# Designing a minibinder against a DUF2284 domain-containing protein

The target is a DUF2284 domain-containing protein from Eubacteriales.

Target sequence: MKEEGKLNETLKHQLRQLAIEKGALRAEIFTLDQIVFDQRTFLKCLFGCPGGMPYCPTKQDVANSLVYADIMKNYNWGIILCTDNLKTGQQITLELESAAFLAGCHFAFGATECENCEICAFDACGQCAAPKKVRPPLYALGIDVYTTVRNLGWELSVVQHKGDPAKNITAVFVE

Starting binder: SEEERIRRIVREVAEKVLDEEVSDEDIEEFADNLVLYYEYPGGSGDGDDIEDMSDDELFDFVKPHFTIFIDIRQ

Folding the sequences together gives this model.
Amino acid sequence: MKEEGKLNETLKHQLRQLAIEKGALRAEIFTLDQIVFDQRTFLKCLFGCPGGMPYCPTKQDVANSLVYADIMKNYNWGIILCTDNLKTGQQITLELESAAFLAGCHFAFGATECENCEICAFDACGQCAAPKKVRPPLYALGIDVYTTVRNLGWELSVVQHKGDPAKNITAVFVE
Amino acid sequence: SEEERIRRIVREVAEKVLDEEVSDEDIEEFADNLVLYYEYPGGSGDGDDIEDMSDDELFDFVKPHFTIFIDIRQ
Repeated sequence: MKEEGKLNETLKHQLRQLAIEKGALRAEIFTLDQIVFDQRTFLKCLFGCPGGMPYCPTKQDVANSLVYADIMKNYNWGIILCTDNLKTGQQITLELESAAFLAGCHFAFGATECENCEICAFDACGQCAAPKKVRPPLYALGIDVYTTVRNLGWELSVVQHKGDPAKNITAVFVE
Repeated sequence: SEEERIRRIVREVAEKVLDEEVSDEDIEEFADNLVLYYEYPGGSGDGDDIEDMSDDELFDFVKPHFTIFIDIRQ
């Protein structure tokens, strides 16, 4: 057994622990085969969202959903996490991406909705105030989030009872 | 330059926080990652610009990330 296997195991553990320490309700290592890709997610993205808004990088390019899903299939593993709000999920996901990058995984890529600003400058004036923080959410990458997390054994119905925190799912594709 | 500041701060963290197990090779390799992180267009996951950090803020930023880098190599 060589350095690469040990390095990956240690990095996986460190990233998972970092997510939990930063407030993730749950964080797990995934392998690519555990991610459920379904191109029908793009119907929800294109027609169920406020639709056609030019500020979304995915919608601005009007790229085929198969292209993005095919790109993501070049990763082998990552961290998928659950948080009780979008802002926390975004923060942790971007922190994990940075940690993975600085550890040497230079293609590490977070998938998260943006909740960075109290008032989105792009919505207000057409210019994003923090373009470096913008990432696509999982469903914009052709991923069926609900089926993916259910197959991982995440029983979100238990956590989603009245009084439970709202659930937000994000991920970092590491290498 | 920011590259010079980055490399200086990485070495300071190595000297003041990490022990003698940190080789010059590890210091330079992590510093290269941090320089690339600063220069990589659209790739900053944290979104914070290195150039906006004071030396103390950069030191505090480097410390946990360099620790992870060293831990995964040992």

None of these binders has been made or tested, and all structures and binding effects are computed predictions.

## From the binder's tail to the middle of the interface

What happens with asparagine in place of the binder's Arg73, a third-helix residue that grazes the target's Leu7? The mutant performs about the same in silico, and the starting design stays. Asn73 only brushes target Met1, Lys2 and Leu7, so the arginine's length and charge seem to matter little here.

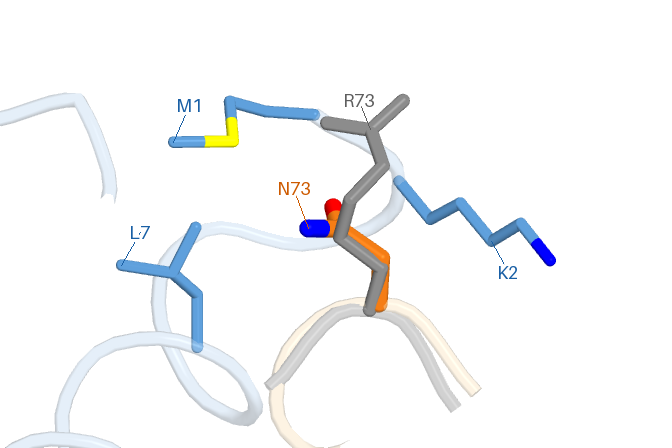
Asparagine (orange) in place of Arg73 (gray), with the target's Met1, Lys2 and Leu7 (blue). The close-ups each come from a single predicted structure, whose polar contacts are dashed; the text counts only contacts that most of the models share.

How does the binder fare with leucine in place of Gly45, alanine in place of Gly47, phenylalanine in place of His65 and leucine in place of Phe66? In the loop, Gly45 makes a backbone hydrogen bond to target Glu97. In the third helix, His65 rests on target Ala99 and Leu102. Gly47 and Phe66 have no steady target contact.

This mutant underperforms in silico. Phe65 adds target Glu95 and binder Asp46 meets target Lys132, but the Glu97 bond disappears and binder Phe61 leaves target Leu102. Replacing flexible glycines may strain the loop, though no single mutation can be blamed.

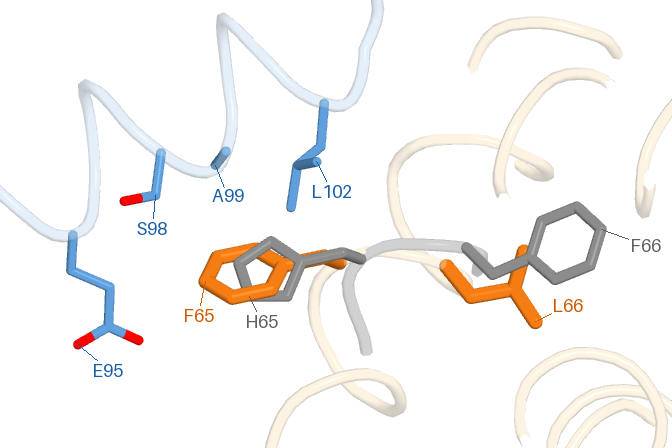
Phenylalanine in place of His65 and leucine in place of Phe66, with target Glu95, Ser98, Ala99 and Leu102.

What about isoleucine in place of Asn33? This second-helix residue lies against target Leu102 and hydrogen-bonds to both its backbone and target His106. In silico, the mutant underperforms. Ile33 touches target Phe101 and Leu102, but its hydrocarbon side chain cannot form the amide's hydrogen bonds, which probably explains the decline. The binder's Leu34, Leu36 and Phe69 also lose contacts.

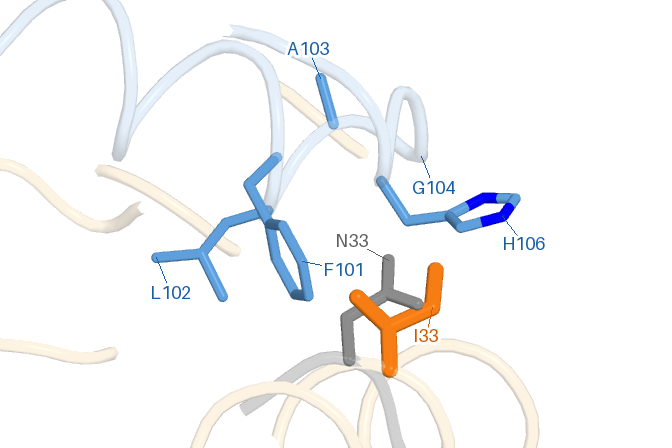
Isoleucine in place of Asn33, with target residues Phe101 through Gly104 and His106.

Does glutamate in place of Asp48, a loop residue with no lasting target contact, make a difference? Performance is essentially unchanged in silico, and the mutation is left behind. Glu48 keeps the same charge and finds no steady partner either.

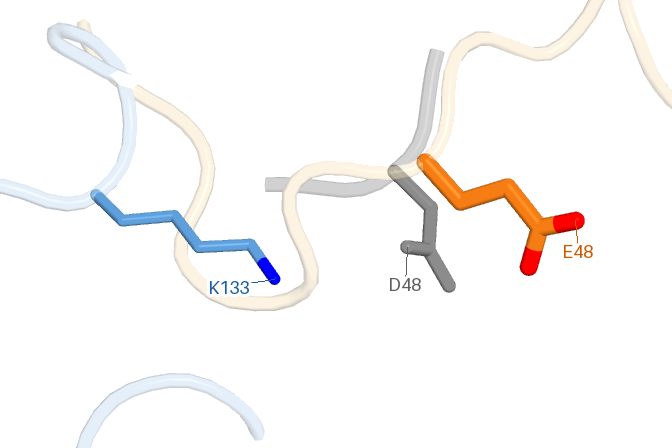
Glutamate in place of Asp48, with target Lys133.

## Around the target's Leu102

The binder's Leu34, in the second helix, sits against target Leu102. What follows from glutamate in place of Leu34? The mutant underperforms the starting design by a wide margin in silico, and no reliable complex is predicted. A likely reason is the cost of stripping water from a carboxylate beside a nonpolar side chain that offers nothing in return.

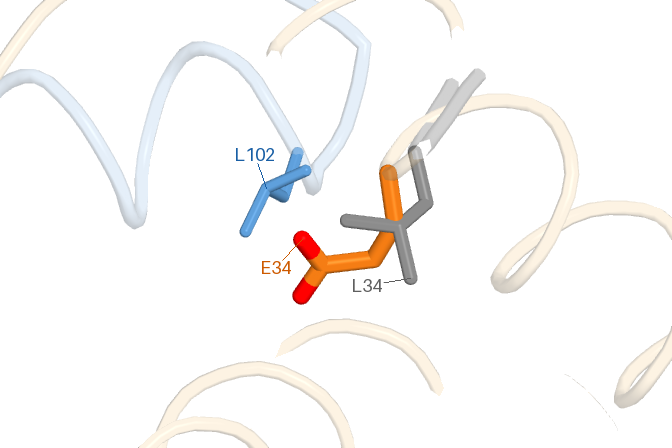
Glutamate in place of Leu34, with target Leu102.

What does tyrosine in place of His65 do where the histidine meets target Ala99 and Leu102? This mutant outperforms the start in silico and becomes the best design so far. Tyr65 keeps both contacts and adds target Ser98, so the larger ring probably covers this helical surface more fully. The gain comes even though binder Phe61 leaves target Leu102 and binder Asp71 loses its hydrogen bond to target Gln14.

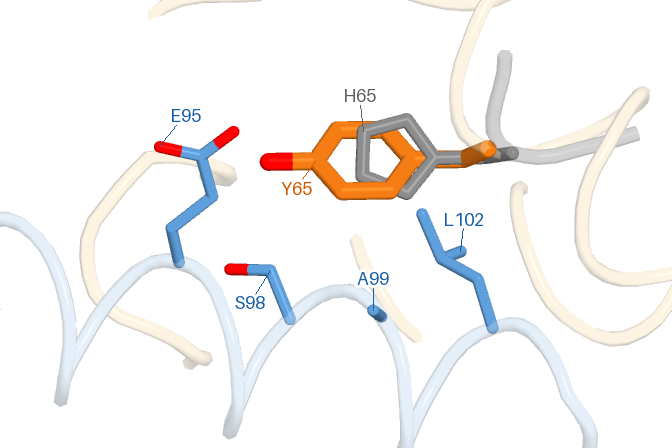
Tyrosine in place of His65, with target Glu95, Ser98, Ala99 and Leu102.

With Tyr65 carried forward, what is the effect of aspartate in place of Leu34, which still touches target Leu102? In silico the mutant underperforms severely, with no trustworthy binding arrangement. Acids of both lengths give the same result, which points to the negative charge, although damage to the binder's own fold could contribute.

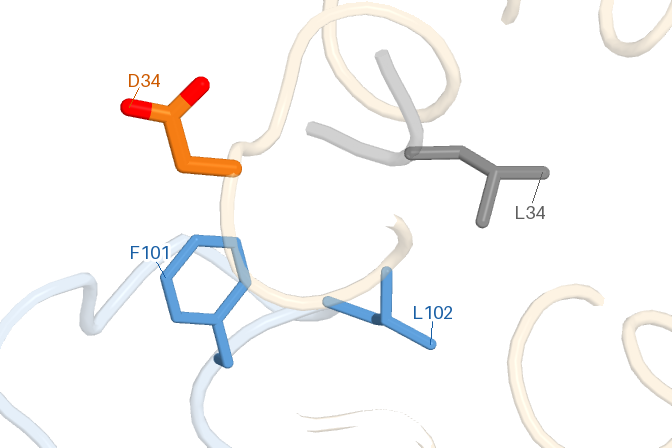
Aspartate in place of Leu34, overlaid on the earlier design's pose, with target Phe101 and Leu102.

How do alanine in place of Leu34, glycine in place of Pro41, methionine in place of Gly42 and asparagine in place of Arg73 act together? Leu34 contacts target Leu102, and Arg73 skims target Leu7. In the loop, Pro41 has no steady partner and Gly42 grazes target Lys132.

The combination outperforms the best design so far in silico, and all four mutations are kept. Met42 lies on target Glu97 and Phe101, Asn73 meets target Lys2, and binder Phe61 returns to target Leu102. Ala34 and Gly41 only brush target Leu102 and Lys132, respectively. The methionine's added packing is a plausible contributor, but its share cannot be separated. Position 34 apparently does not need a large side chain.

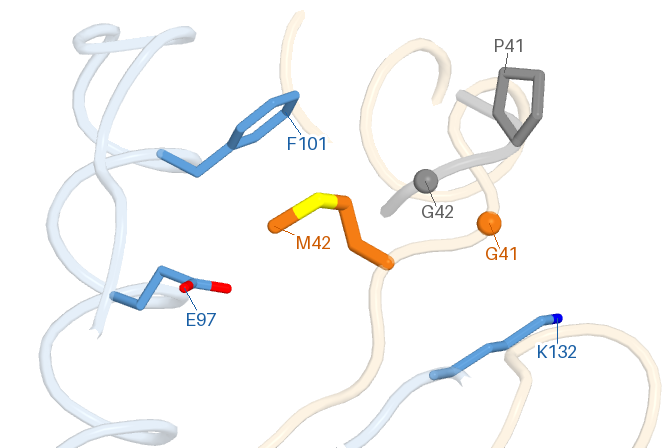
Methionine in place of Gly42 and glycine in place of Pro41, with the old binder overlaid on the new pose beside target Glu97, Phe101 and Lys132.

## The second helix and its neighbours

Asn33 still hydrogen-bonds to target His106 and the Leu102 backbone. How does leucine in place of Asn33 compare? It underperforms in silico. Leu33 touches target Leu102 and Gly104, and binder Asp71 and Ile72 pick up target Gln14 and Ala103. Leucine resembles asparagine in shape, so the missing side-chain hydrogen bonds are the likeliest cause.

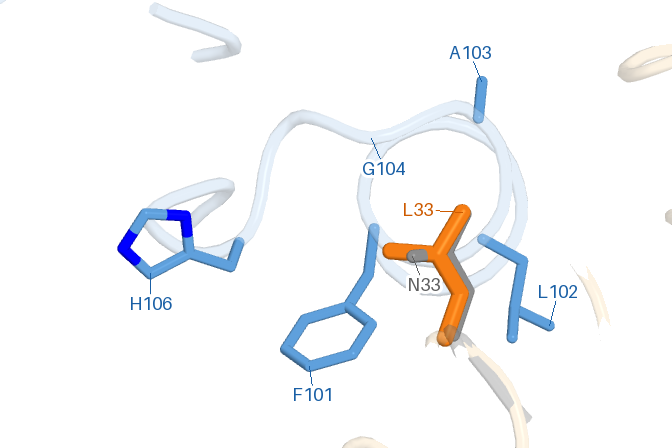
Leucine in place of Asn33, with target residues Phe101 through Gly104 and His106.

What comes of serine in place of Glu29, isoleucine in place of Ala34, histidine in place of Tyr65 and glutamate in place of Asn73? On the target, Glu29 grazes Lys2, Ala34 grazes Leu102, Tyr65 covers Ser98, Ala99 and Leu102, and Asn73 rests on Lys2.

The mutant heavily underperforms in silico. Ile34 packs against target Leu102 and the loop gains backbone hydrogen bonds to target Ser98 and Arg135. However, His65 misses target Ser98, Ser29 and Glu73 make little or no contact, and binder Tyr40 leaves target Phe101. Undoing the tyrosine probably hurts, given its earlier benefit alone, but may not explain the whole drop.

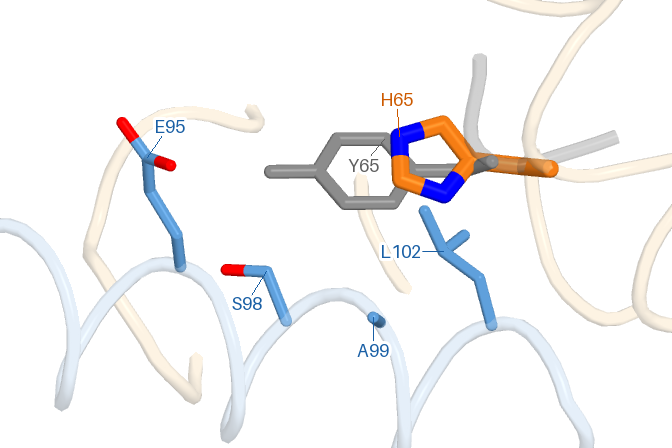
Histidine in place of Tyr65, with target Glu95, Ser98, Ala99 and Leu102.

And valine in place of Asn33, the binder's link to target His106 and the Leu102 backbone? This mutant underperforms by a large margin in silico. Val33 touches target Phe101 and Leu102 without either hydrogen bond, and binder Tyr65 slips off target Ser98. New contacts with target Gln14 do not compensate. Every nonpolar replacement tried here loses the same bonds, and valine's small size and poor fit to helices may add to the cost.

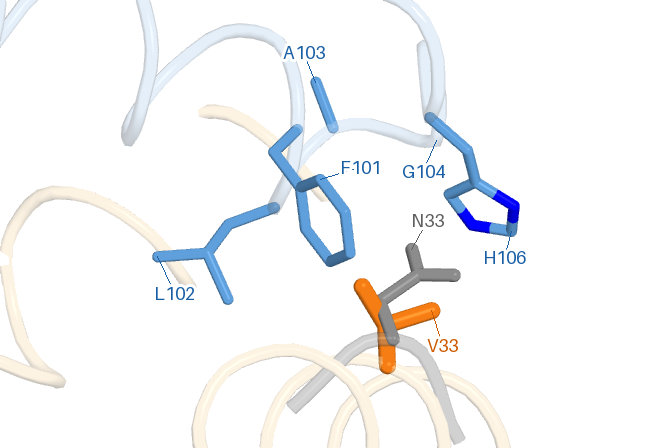
Valine in place of Asn33, with target residues Phe101 through Gly104 and His106.

One helical turn along, Tyr37 hydrogen-bonds to target Ser98 and packs against it, Phe101 and Leu102. What does valine in place of Tyr37 bring? The mutant underperforms in silico. Val37 keeps the nonpolar partners but loses Ser98, and new loop contacts with target Ser98 and Glu95 do not make up the difference. Tyrosine's reach and hydroxyl probably both count.

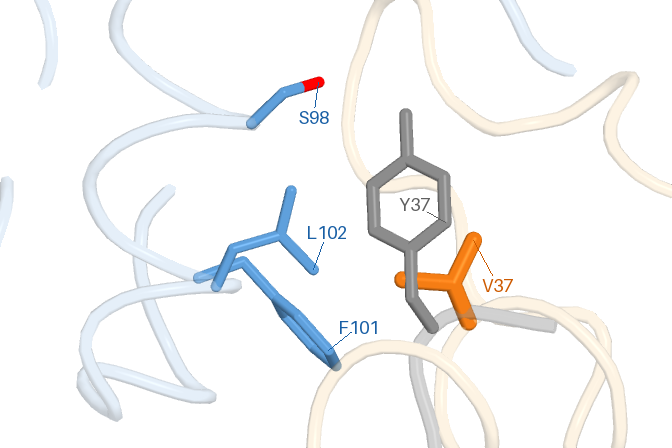
Valine in place of Tyr37, with target Ser98, Phe101 and Leu102.

## Along the loop and the third helix

What results from arginine in place of Leu36, aspartate in place of Gly47, valine in place of Ile68 and histidine in place of Phe69? Leu36 rests on target Phe101, and Phe69 on target Ala103. Gly47 skims target Lys133, while Ile68 just reaches target Gln14, Leu18 and Ala99.

In silico this mutant underperforms drastically, and its placement on the target is uncertain. Making nonpolar contact residues charged, polar or smaller plausibly undermines the packing, but the individual effects are unknown.

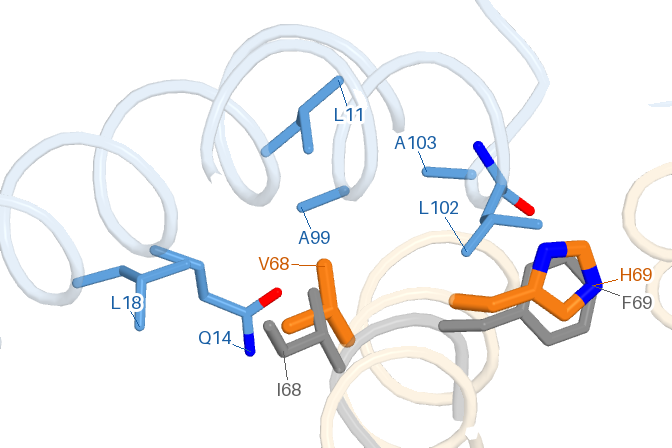
Valine in place of Ile68 and histidine in place of Phe69, with target Leu11, Gln14, Leu18, Ala99, Leu102 and Ala103.

How does the loop respond to tryptophan in place of Gly47, which lightly touches target Lys133? The mutant underperforms in silico. Trp47 reaches target Leu102, and binder Ser44 and Asp71 gain hydrogen bonds. Meanwhile binder Met42 leaves target Phe101 and binder Phe61 leaves Leu102. The bulky ring seems to rearrange the loop and displace existing packing.

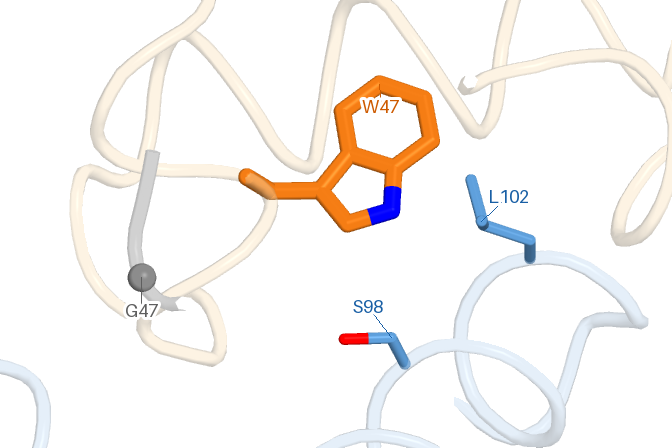
Tryptophan in place of Gly47, with the old binder overlaid on the new pose beside target Ser98 and Leu102.

What about phenylalanine in place of Ile68, whose contact with target Gln14, Leu18 and Ala99 is faint? It outperforms the best design so far in silico and is carried forward. Phe68 settles against target Leu11, Gln14, Leu15, Leu18 and Ala99, and binder Ile72 also meets Gln14. The ring appears to fill a largely nonpolar space between target helices that isoleucine leaves partly empty.

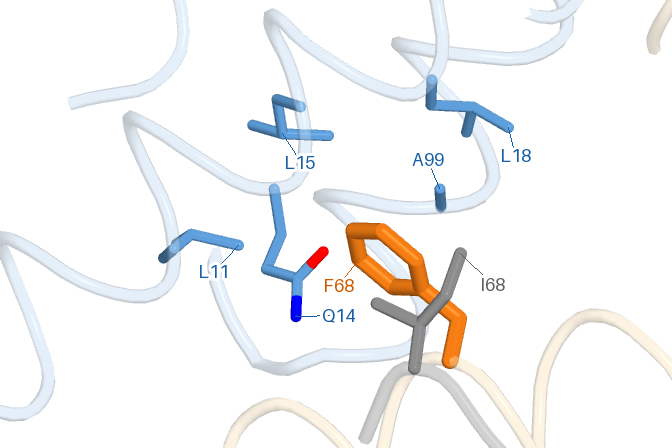
Phenylalanine in place of Ile68, with target Leu11, Gln14, Leu15, Leu18 and Ala99.

How does a mutant fare with isoleucine in place of Ala34, aspartate in place of Leu36, alanine in place of Gly41 and isoleucine in place of Tyr65? Ala34 and Gly41 brush target Leu102 and Lys132, respectively. Leu36 lies on target Phe101 and His106, and Tyr65 on target Ser98, Ala99 and Leu102.

It underperforms sharply in silico, yielding no dependable model of the complex. A charge beside target Phe101 and the loss of the tyrosine ring are both reasonable suspects, though neither is isolated here.

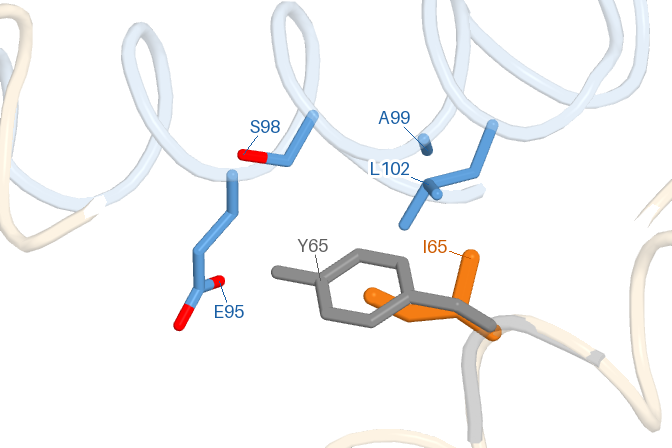
Isoleucine in place of Tyr65, overlaid on the earlier design's pose, with target Glu95, Ser98, Ala99 and Leu102.

Asn73 now makes a backbone hydrogen bond to target Lys2. Does glutamine in place of Asn73 matter? The two designs perform about equally in silico, so asparagine stays. Gln73 makes the same bond, consistent with side-chain length being unimportant here.

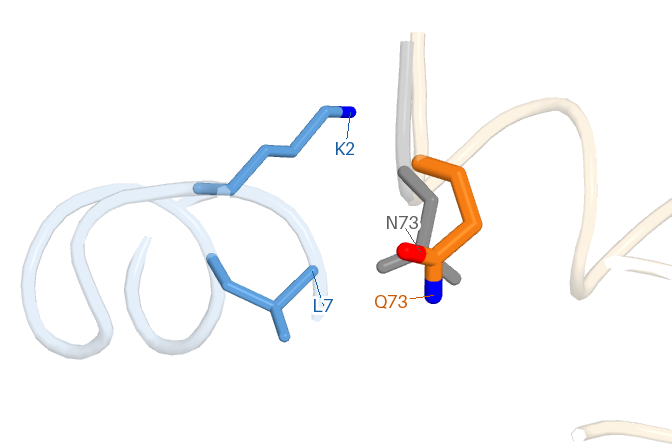
Glutamine in place of Asn73, with target Lys2 and Leu7.

## What this target wants

The best design overall is the mutant that introduces Phe68, and it also carries Ala34, Gly41, Met42, Tyr65 and Asn73. It far outperforms the start in silico, with a confidently predicted interface.

Final binder: SEEERIRRIVREVAEKVLDEEVSDEDIEEFADNAVLYYEYGMGSGDGDDIEDMSDDELFDFVKPYFTFFIDINQ

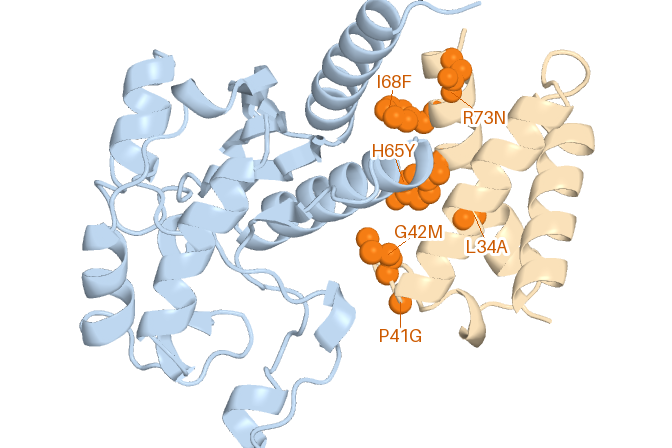
The final complex, with the target in pale blue, the binder in pale orange and the side chains that differ from the start as orange spheres.

The predictions favor nonpolar and aromatic cover over the target helix bearing Ser98, Ala99, Phe101, Leu102 and Ala103. The binder's Phe30, Tyr37, Phe61 and Tyr65 surround target Leu102, its Leu36, Tyr40 and Met42 meet target Phe101, and its Phe69 covers target Ala103. Beside them, binder Phe68 and Ile72 engage the target helix bearing Leu11 and Gln14. Single mutations support large aromatic side chains at binder positions 37, 65 and 68.

The predictions also favor precisely placed polar groups, with binder Asn33 bonding to target His106 and the Leu102 backbone, and binder Tyr37 to target Ser98. Binder Asp49 forms a modelled salt bridge with target Lys132, though its value is untested. Binder positions 48 and 73 tolerate the polar replacements tried singly.

In the binder, the predictions argue against acids at position 34, nonpolar replacements for Asn33, valine at 37 and tryptophan at 47. Charge at 36 is also suspect, although it appears only alongside other mutations. Added bulk seems to help where it fills open space while preserving the central hydrogen bonds.